# Stepwise changes to a nanobody against a NIPSNAP domain-containing protein

The target was a NIPSNAP domain-containing protein.

Target sequence: MSQYQLRVYTLRSPEALVAYENIWSQHIPGMAKHRITTHGVWTVPAAPGSEEPQLYALVSYRDADDVQERLEAYLSSPEFRADMEGFDISQIVGVAESVLTPTADSPLR

Starting nanobody, numbered sequentially: QVQLQESGGGLVQAGGSLRLSCAASGFTISRYLMGWYRQAPGKEREFVAAILTEEFTQYADSVKGRFTISRDNAKNTVYLQMNSLKPEDTAVYYCAARTIRGPKAQEYWGQGTQVTVSS

A model of the two together, with the target as the first chain:
Amino acid sequence: MSQYQLRVYTLRSPEALVAYENIWSQHIPGMAKHRITTHGVWTVPAAPGSEEPQLYALVSYRDADDVQERLEAYLSSPEFRADMEGFDISQIVGVAESVLTPTADSPLR
Amino acid sequence: QVQLQESGGGLVQAGGSLRLSCAASGFTISRYLMGWYRQAPGKEREFVAAILTEEFTQYADSVKGRFTISRDNAKNTVYLQMNSLKPEDTAVYYCAARTIRGPKAQEYWGQGTQVTVSS
């Protein structure tokens, strides 16, 4: 079984969201080099009365891998630095993550 | 309880240097996006620098080549080395932390330290 993690990024504006979508298209292959598999990337528009939209990314790590070690290796990598070139990181309000355990009949296990 | 405390501000002549410190408590800085921001009177708060890992730092164009962000994980402290200071760098400098791990997206701010650069 894989170790699943849902990552929720809150962006300061719709423009920042569009920019960050492009970043994530580059993150997918970069993460794969570090044994982090991306299963989906979605956007959620800001709620009425808010300007802070979100990006959701579902990733997984191999069962034998240490999640924190894999993530740190990617965040320290030349791939991550290259992907983030030109993106104003202050546009990320914050990141929330949830550890997900597949149910017995889940299509993703 | 998360707390960020800046220090090292002061008055300095143009062309001089200062090193700001941001001591964190209640969390481990290596698991956060740490950054420096500044606000001059009558202006909006602006981004200065951020550090996510030793291999990932980012700077505002106005400070590139002059300012260096770094951290000491053993002391749980983030630094901003400011060289070749200009009067335009005069501002209150704030340390910030943003969650990159954990169940909630959170942003924490220090109280700020004044930097004044005289001509």

Every structure and outcome here reflects a computational prediction, not a laboratory measurement.

## Leu52 to Ile and Arg101 to Tyr

Changing Leu52 to Ile in CDR2 and Arg101 to Tyr in CDR3 raised predicted affinity. Ile52 kept leucine's contacts with target Leu75 and Phe80 and added Ile89. Tyr101 traded a salt bridge to target Glu72 for packing against Gln68 and Leu71. Either gain in packing could have helped, and this mutant became the parent.

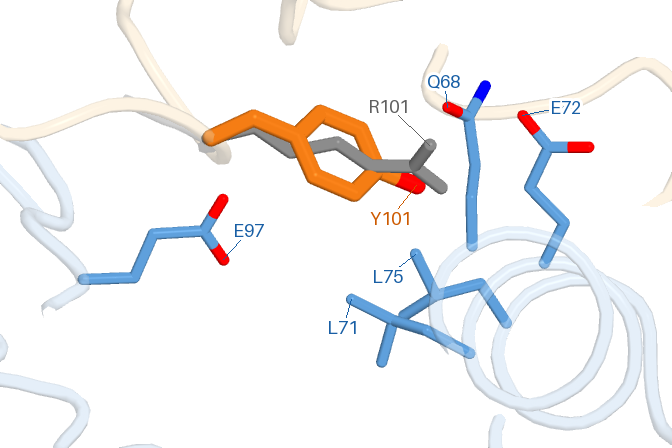
Arg101 (gray) to Tyr (orange), with target Gln68, Leu71, Glu72 and Glu97 in blue. These views use one predicted model apiece and draw its polar contacts as dashes; a bond that most other predictions lack is treated as absent in the text.

## Gln106 to Lys

In CDR3, Gln106 to Lys left predicted affinity about level. Both side chains only grazed target Val93, so the added charge apparently found no partner. The parent was kept.

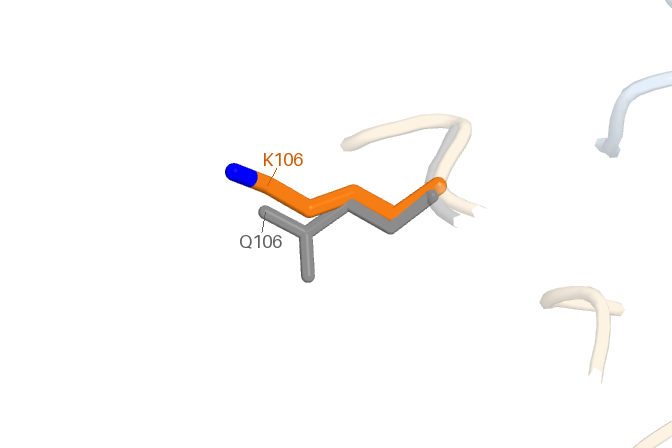
Gln106 to Lys, with no target residue near enough to show.

## Arg98 to Tyr

Predicted affinity fell sharply with Arg98 to Tyr in CDR3. Although close to the like-charged target Arg12, the arginine had hydrogen-bonded to the backbone of target Ser90 and Ile92. The mutant could not be placed reliably, perhaps because a rigid ring did not fit, and was dropped.

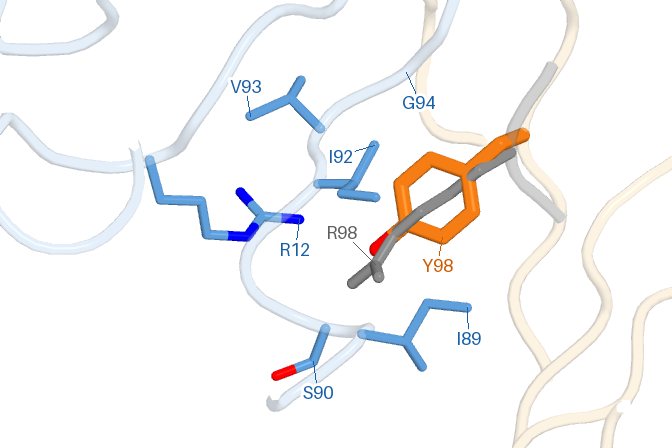
Arg98 to Tyr, overlaid on the parent's pose near target Arg12, Ser90 and Ile92.

## Glu55 to Lys and Glu107 to Arg

A mutant combining Glu55 to Lys in CDR2 with Glu107 to Arg in CDR3 ranked lower. Lys55 still touched target Ser76 but lost a backbone hydrogen bond to Arg81. Arg107 replaced a salt bridge to target Arg12 with a like-charge pairing, a plausible cost. Both glutamates stayed.

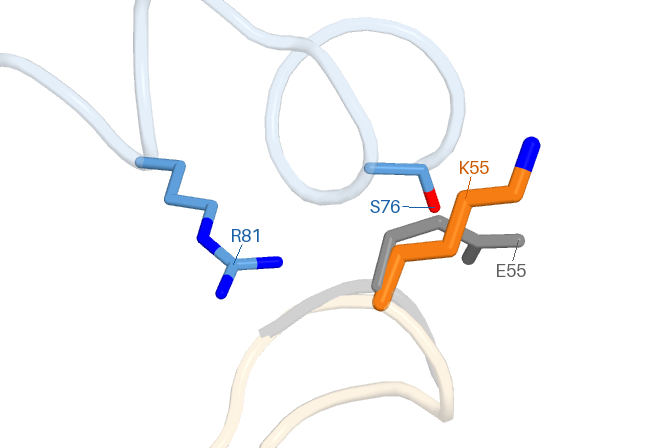
Glu55 to Lys, beside target Ser76 and Arg81.

## Glu55 to Ala and Arg98 to Pro

Together, Glu55 to Ala and Arg98 to Pro decreased predicted affinity. Hydrogen bonds to target Arg81, Ser90 and Ile92 disappeared, as did those between nanobody Thr99 and target Val95. Proline may have distorted CDR3's pairing with that strand. New contacts elsewhere did not compensate, and the parent remained.

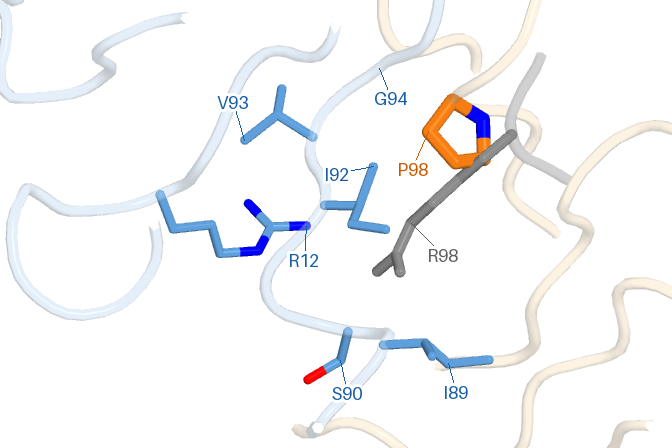
Arg98 to Pro, near target Ser90, Ile92, Val93 and Gly94.

## Gln106 to Ala

Gln106 to Ala made little difference to the ranking and was not adopted. Alanine brushed target Val93 just as glutamine had, suggesting that the longer side chain contributed little.

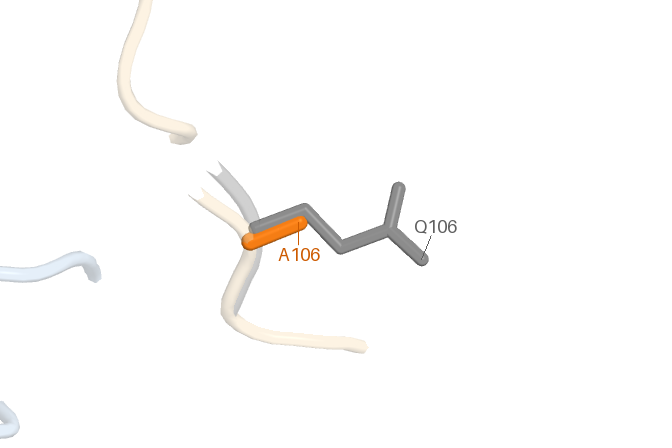
Gln106 to Ala, with no target residue within drawing range.

## Phe56 to Tyr and Gly102 to Ala

Pairing Phe56 to Tyr in CDR2 with Gly102 to Ala in CDR3 was expected to reduce affinity. Tyr56 retained target Phe80, Arg81 and Met84 but lost Ile89; its hydroxyl may have suited this largely hydrophobic patch poorly. Ala102 kept only part of the backbone bonding to target Glu97. Either could have mattered, and neither was retained.

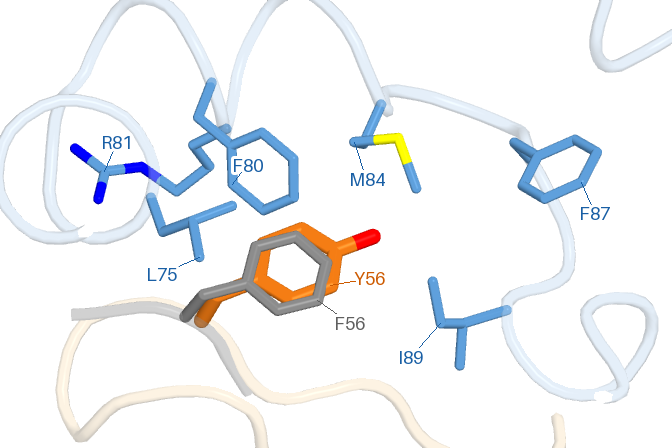
Phe56 to Tyr, among target Phe80, Arg81, Met84 and Ile89.

## Phe56 to Val

With Phe56 to Val, predicted affinity dropped steeply, and no dependable complex emerged. Valine was probably too short to span target Phe80, Arg81, Met84 and Ile89 as the ring had. Phenylalanine stayed.

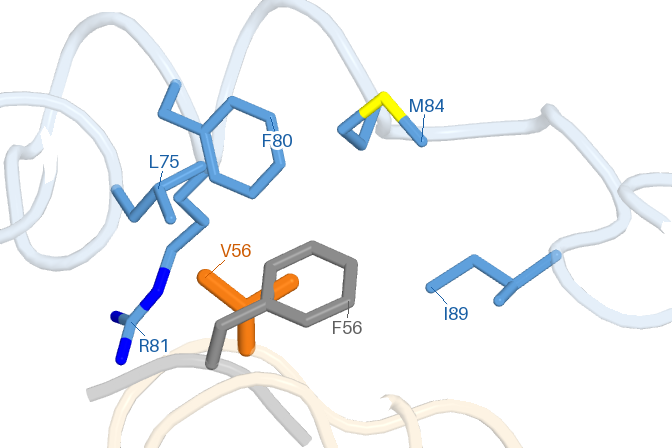
Phe56 to Val, facing target Phe80, Arg81, Met84 and Ile89.

## Arg31 to His and Arg98 to Thr

Arg31 to His in CDR1, combined with Arg98 to Thr, ranked far lower and was discarded. In the parent, Arg31 hydrogen-bonded to target Gln68, and Arg98 to the target backbone. The mutant's placement was uncertain, and the effects of the two changes could not be separated.

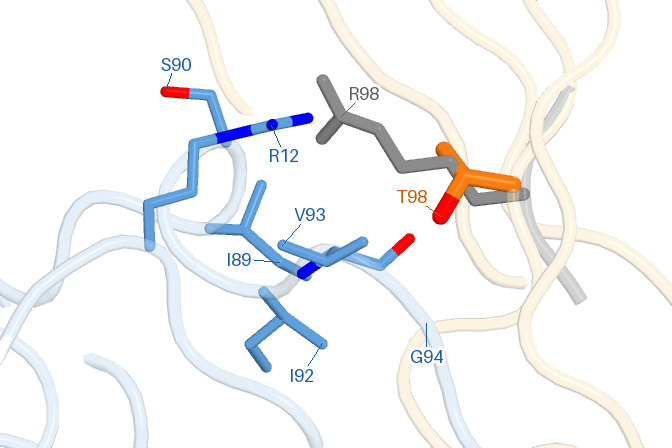
Arg98 to Thr, superimposed on the parent's pose near target Arg12, Ser90 and Ile92.

## Gln58 to His

A large decrease in predicted affinity followed Gln58 to His in CDR2. Glutamine had hydrogen-bonded to the backbone of target Phe87 and Ile89, which a shorter, stiffer histidine might not manage. The mutant lacked a convincing binding mode, and the parent stood.

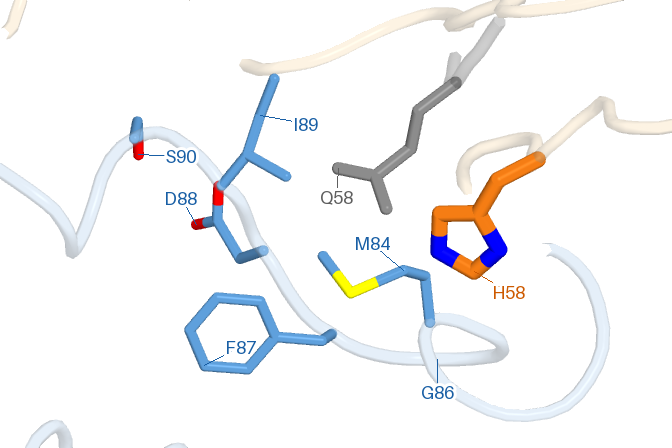
Gln58 to His, near target Phe87, Asp88 and Ile89.

## Ile52 to Leu and Glu54 to Asp

Predicted affinity increased when CDR2 received Ile52 to Leu and Glu54 to Asp. The restored leucine touched target Leu75 and Phe80 but gave up Ile89, while neither acidic residue contacted the target consistently. The contacts did not explain the gain. This mutant, still carrying Tyr101, became the parent.

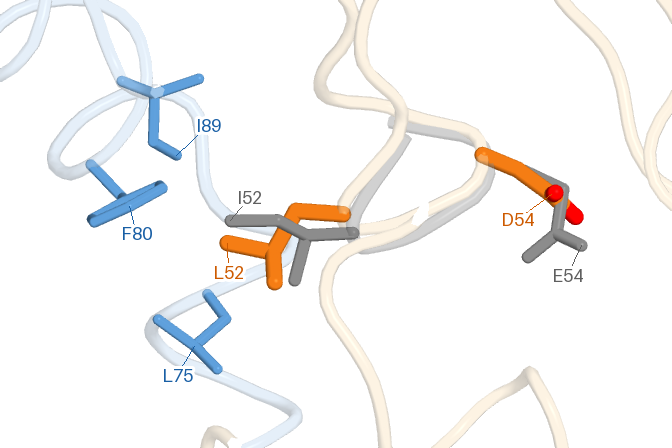
Ile52 to Leu and Glu54 to Asp, with target Leu75, Phe80 and Ile89.

## Phe56 to Val alongside Leu52 and Asp54

Repeated in the new parent, Phe56 to Val again ranked far lower and was rejected. The complex was again unresolved, supporting the inference that the patch around target Phe80 and Met84 needed a large hydrophobic partner.

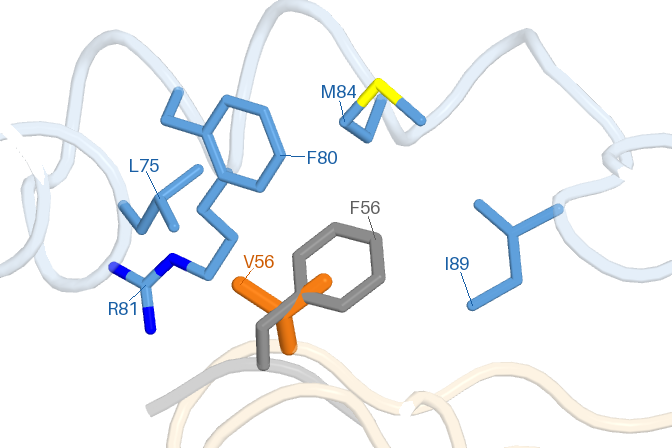
Phe56 to Val, with target Phe80, Arg81, Met84 and Ile89.

## Arg98 to Thr

Alone, Arg98 to Thr was expected to enhance affinity, and it entered the parent. Threonine only skimmed target Ile92, Val93 and Gly94, giving up the hydrogen bond to Ile92, while nanobody Leu52 lost target Leu75. Relief of repulsion from target Arg12 may have outweighed these losses. The earlier double mutant's fall therefore probably involved His31 or the different CDR2.

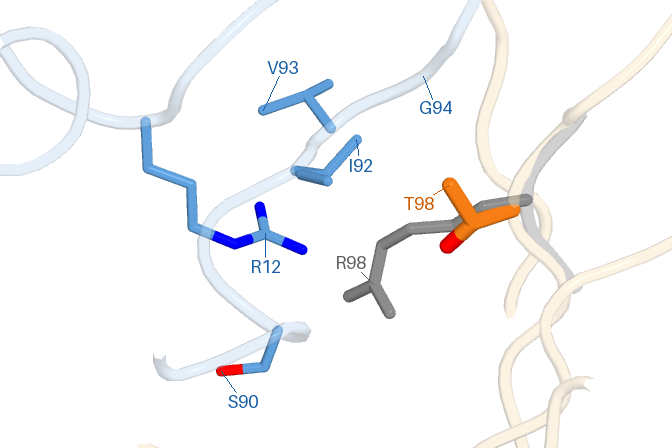
Arg98 to Thr, near target Arg12, Ile92, Val93 and Gly94.

## Leu33 to Ile

In CDR1, Leu33 to Ile lowered predicted affinity. Both isomers rested against target Ile89, so the contacts offered no explanation, though isoleucine's branch nearer the backbone may have fitted less well. Leucine was kept.

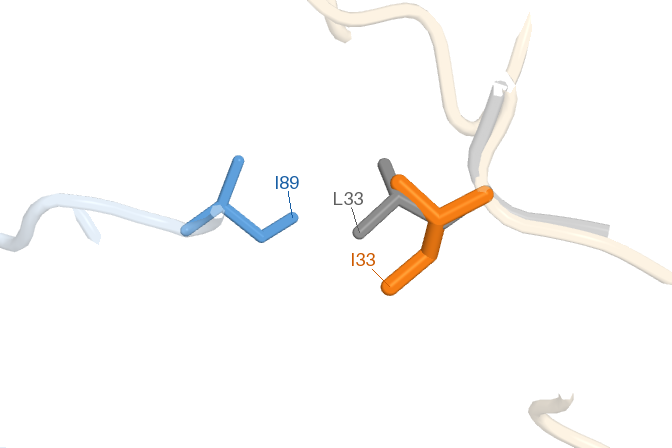
Leu33 to Ile, beside target Ile89.

## Glu55 to Asp and Ile100 to Trp

Predicted affinity fell markedly with Glu55 to Asp plus Ile100 to Trp. Glu55 had lain against target Ser76, and the backbone of CDR3's Ile100 had hydrogen-bonded to target Arg7. Tryptophan might have crowded the interface, but without a trustworthy structure or single mutants, the cause stayed open. Neither change advanced.

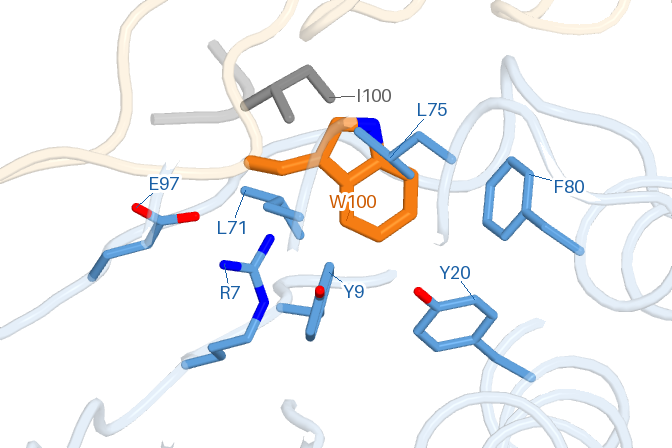
Ile100 to Trp, among target Arg7, Tyr9, Leu71 and Phe80.

## Thr53 to Glu and Glu107 to Ile

Thr53 to Glu in CDR2, with Glu107 to Ile, was expected to reduce affinity greatly. The first put a charge where threonine had met hydrophobic target Leu75; the second removed the salt bridge to target Arg12. Either could explain why the mutant found no clear placement. The parent was unchanged.

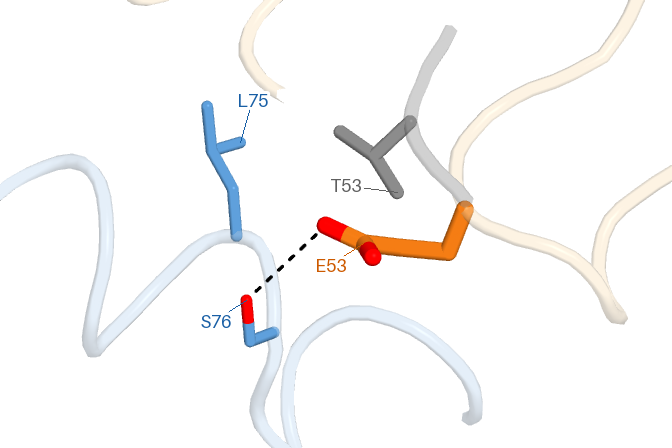
Thr53 to Glu, next to target Leu75 and Ser76.

## Tyr101 to His

Predicted affinity held roughly steady after Tyr101 to His. Histidine preserved the packing against target Leu71 and Glu97 and added a hydrogen bond to the latter. Either ring seemed adequate, and tyrosine stayed.

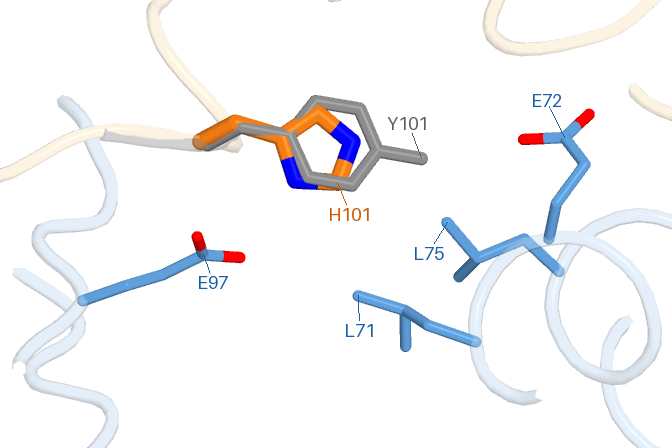
Tyr101 to His, near target Leu71 and Glu97.

## Tyr101 to Arg and Gln106 to Gly

The mutant carrying Tyr101 to Arg and Gln106 to Gly ranked lower and was set aside. Arg101 regained its salt bridge to target Glu72 and hydrogen-bonded to Gln68, while Gly106 remained peripheral. Earlier tolerance at position 106 pointed toward the lost ring as the cause, although glycine's flexibility could also have mattered.

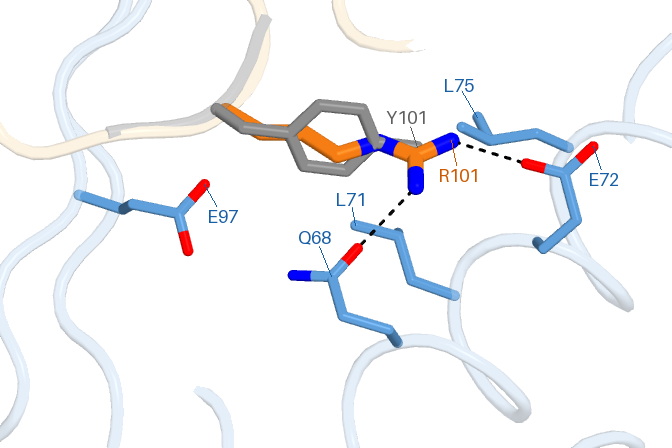
Tyr101 to Arg, with target Gln68, Leu71, Glu72 and Glu97.

## Leu33 to Trp and Lys104 to Tyr

Combining Leu33 to Trp with Lys104 to Tyr in CDR3 decreased predicted affinity sharply. Leu33 had sat against target Ile89, whereas Lys104 hardly reached target Val95 and Ala96. Crowding by tryptophan seemed the likelier cause, but no reliable structure confirmed it. Both changes were dropped.

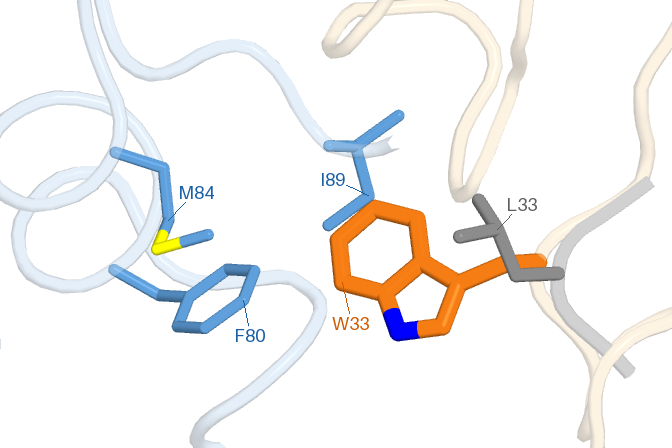
Leu33 to Trp, near target Phe80, Met84 and Ile89.

## What the predictions favored

The best design carried Glu54 to Asp, Arg98 to Thr and Arg101 to Tyr. It ranked far higher than the starting nanobody and had a confidently modelled interface.

Final sequence: QVQLQESGGGLVQAGGSLRLSCAASGFTISRYLMGWYRQAPGKEREFVAAILTDEFTQYADSVKGRFTISRDNAKNTVYLQMNSLKPEDTAVYYCAATTIYGPKAQEYWGQGTQVTVSS

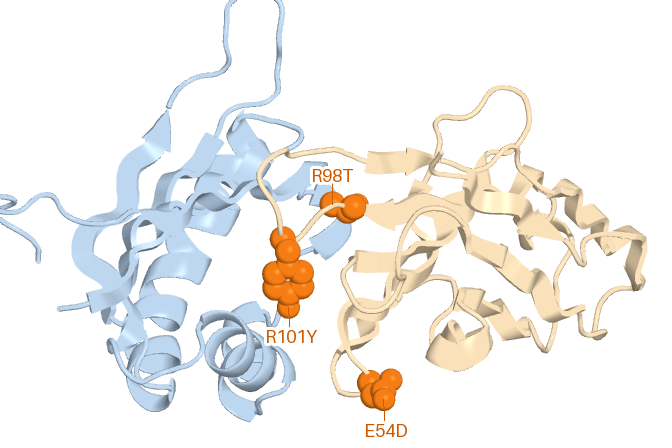
The final complex, with the target pale blue, the nanobody pale orange and the changed side chains as orange spheres.

The predictions favored hydrophobic coverage of target Phe80, Met84 and Ile89, with phenylalanine at nanobody position 56 and leucine at 33, supported by Leu52. Glutamine at 58 supplied hydrogen bonds to the neighboring target backbone, while framework Tyr37 and Phe47 met target Ser90.

In CDR3, the favored design paired the backbones of Thr99 and Gly102 with target Val95 and Glu97. The preferred side chains appeared to be a ring at 101 and, near target Arg12, a small neutral threonine at 98 and an acidic glutamate at 107. Position 106 tolerated lysine or alanine, and any benefit of Asp54 remained unexplained.

The predictions argued against valine at 56, histidine at 58, isoleucine at 33 and tyrosine at 98. Proline at 98, tryptophan at 33 or 100, and replacement of nanobody Arg31, Thr53, Glu55 or Glu107 also looked unfavorable, though only on the evidence of paired changes.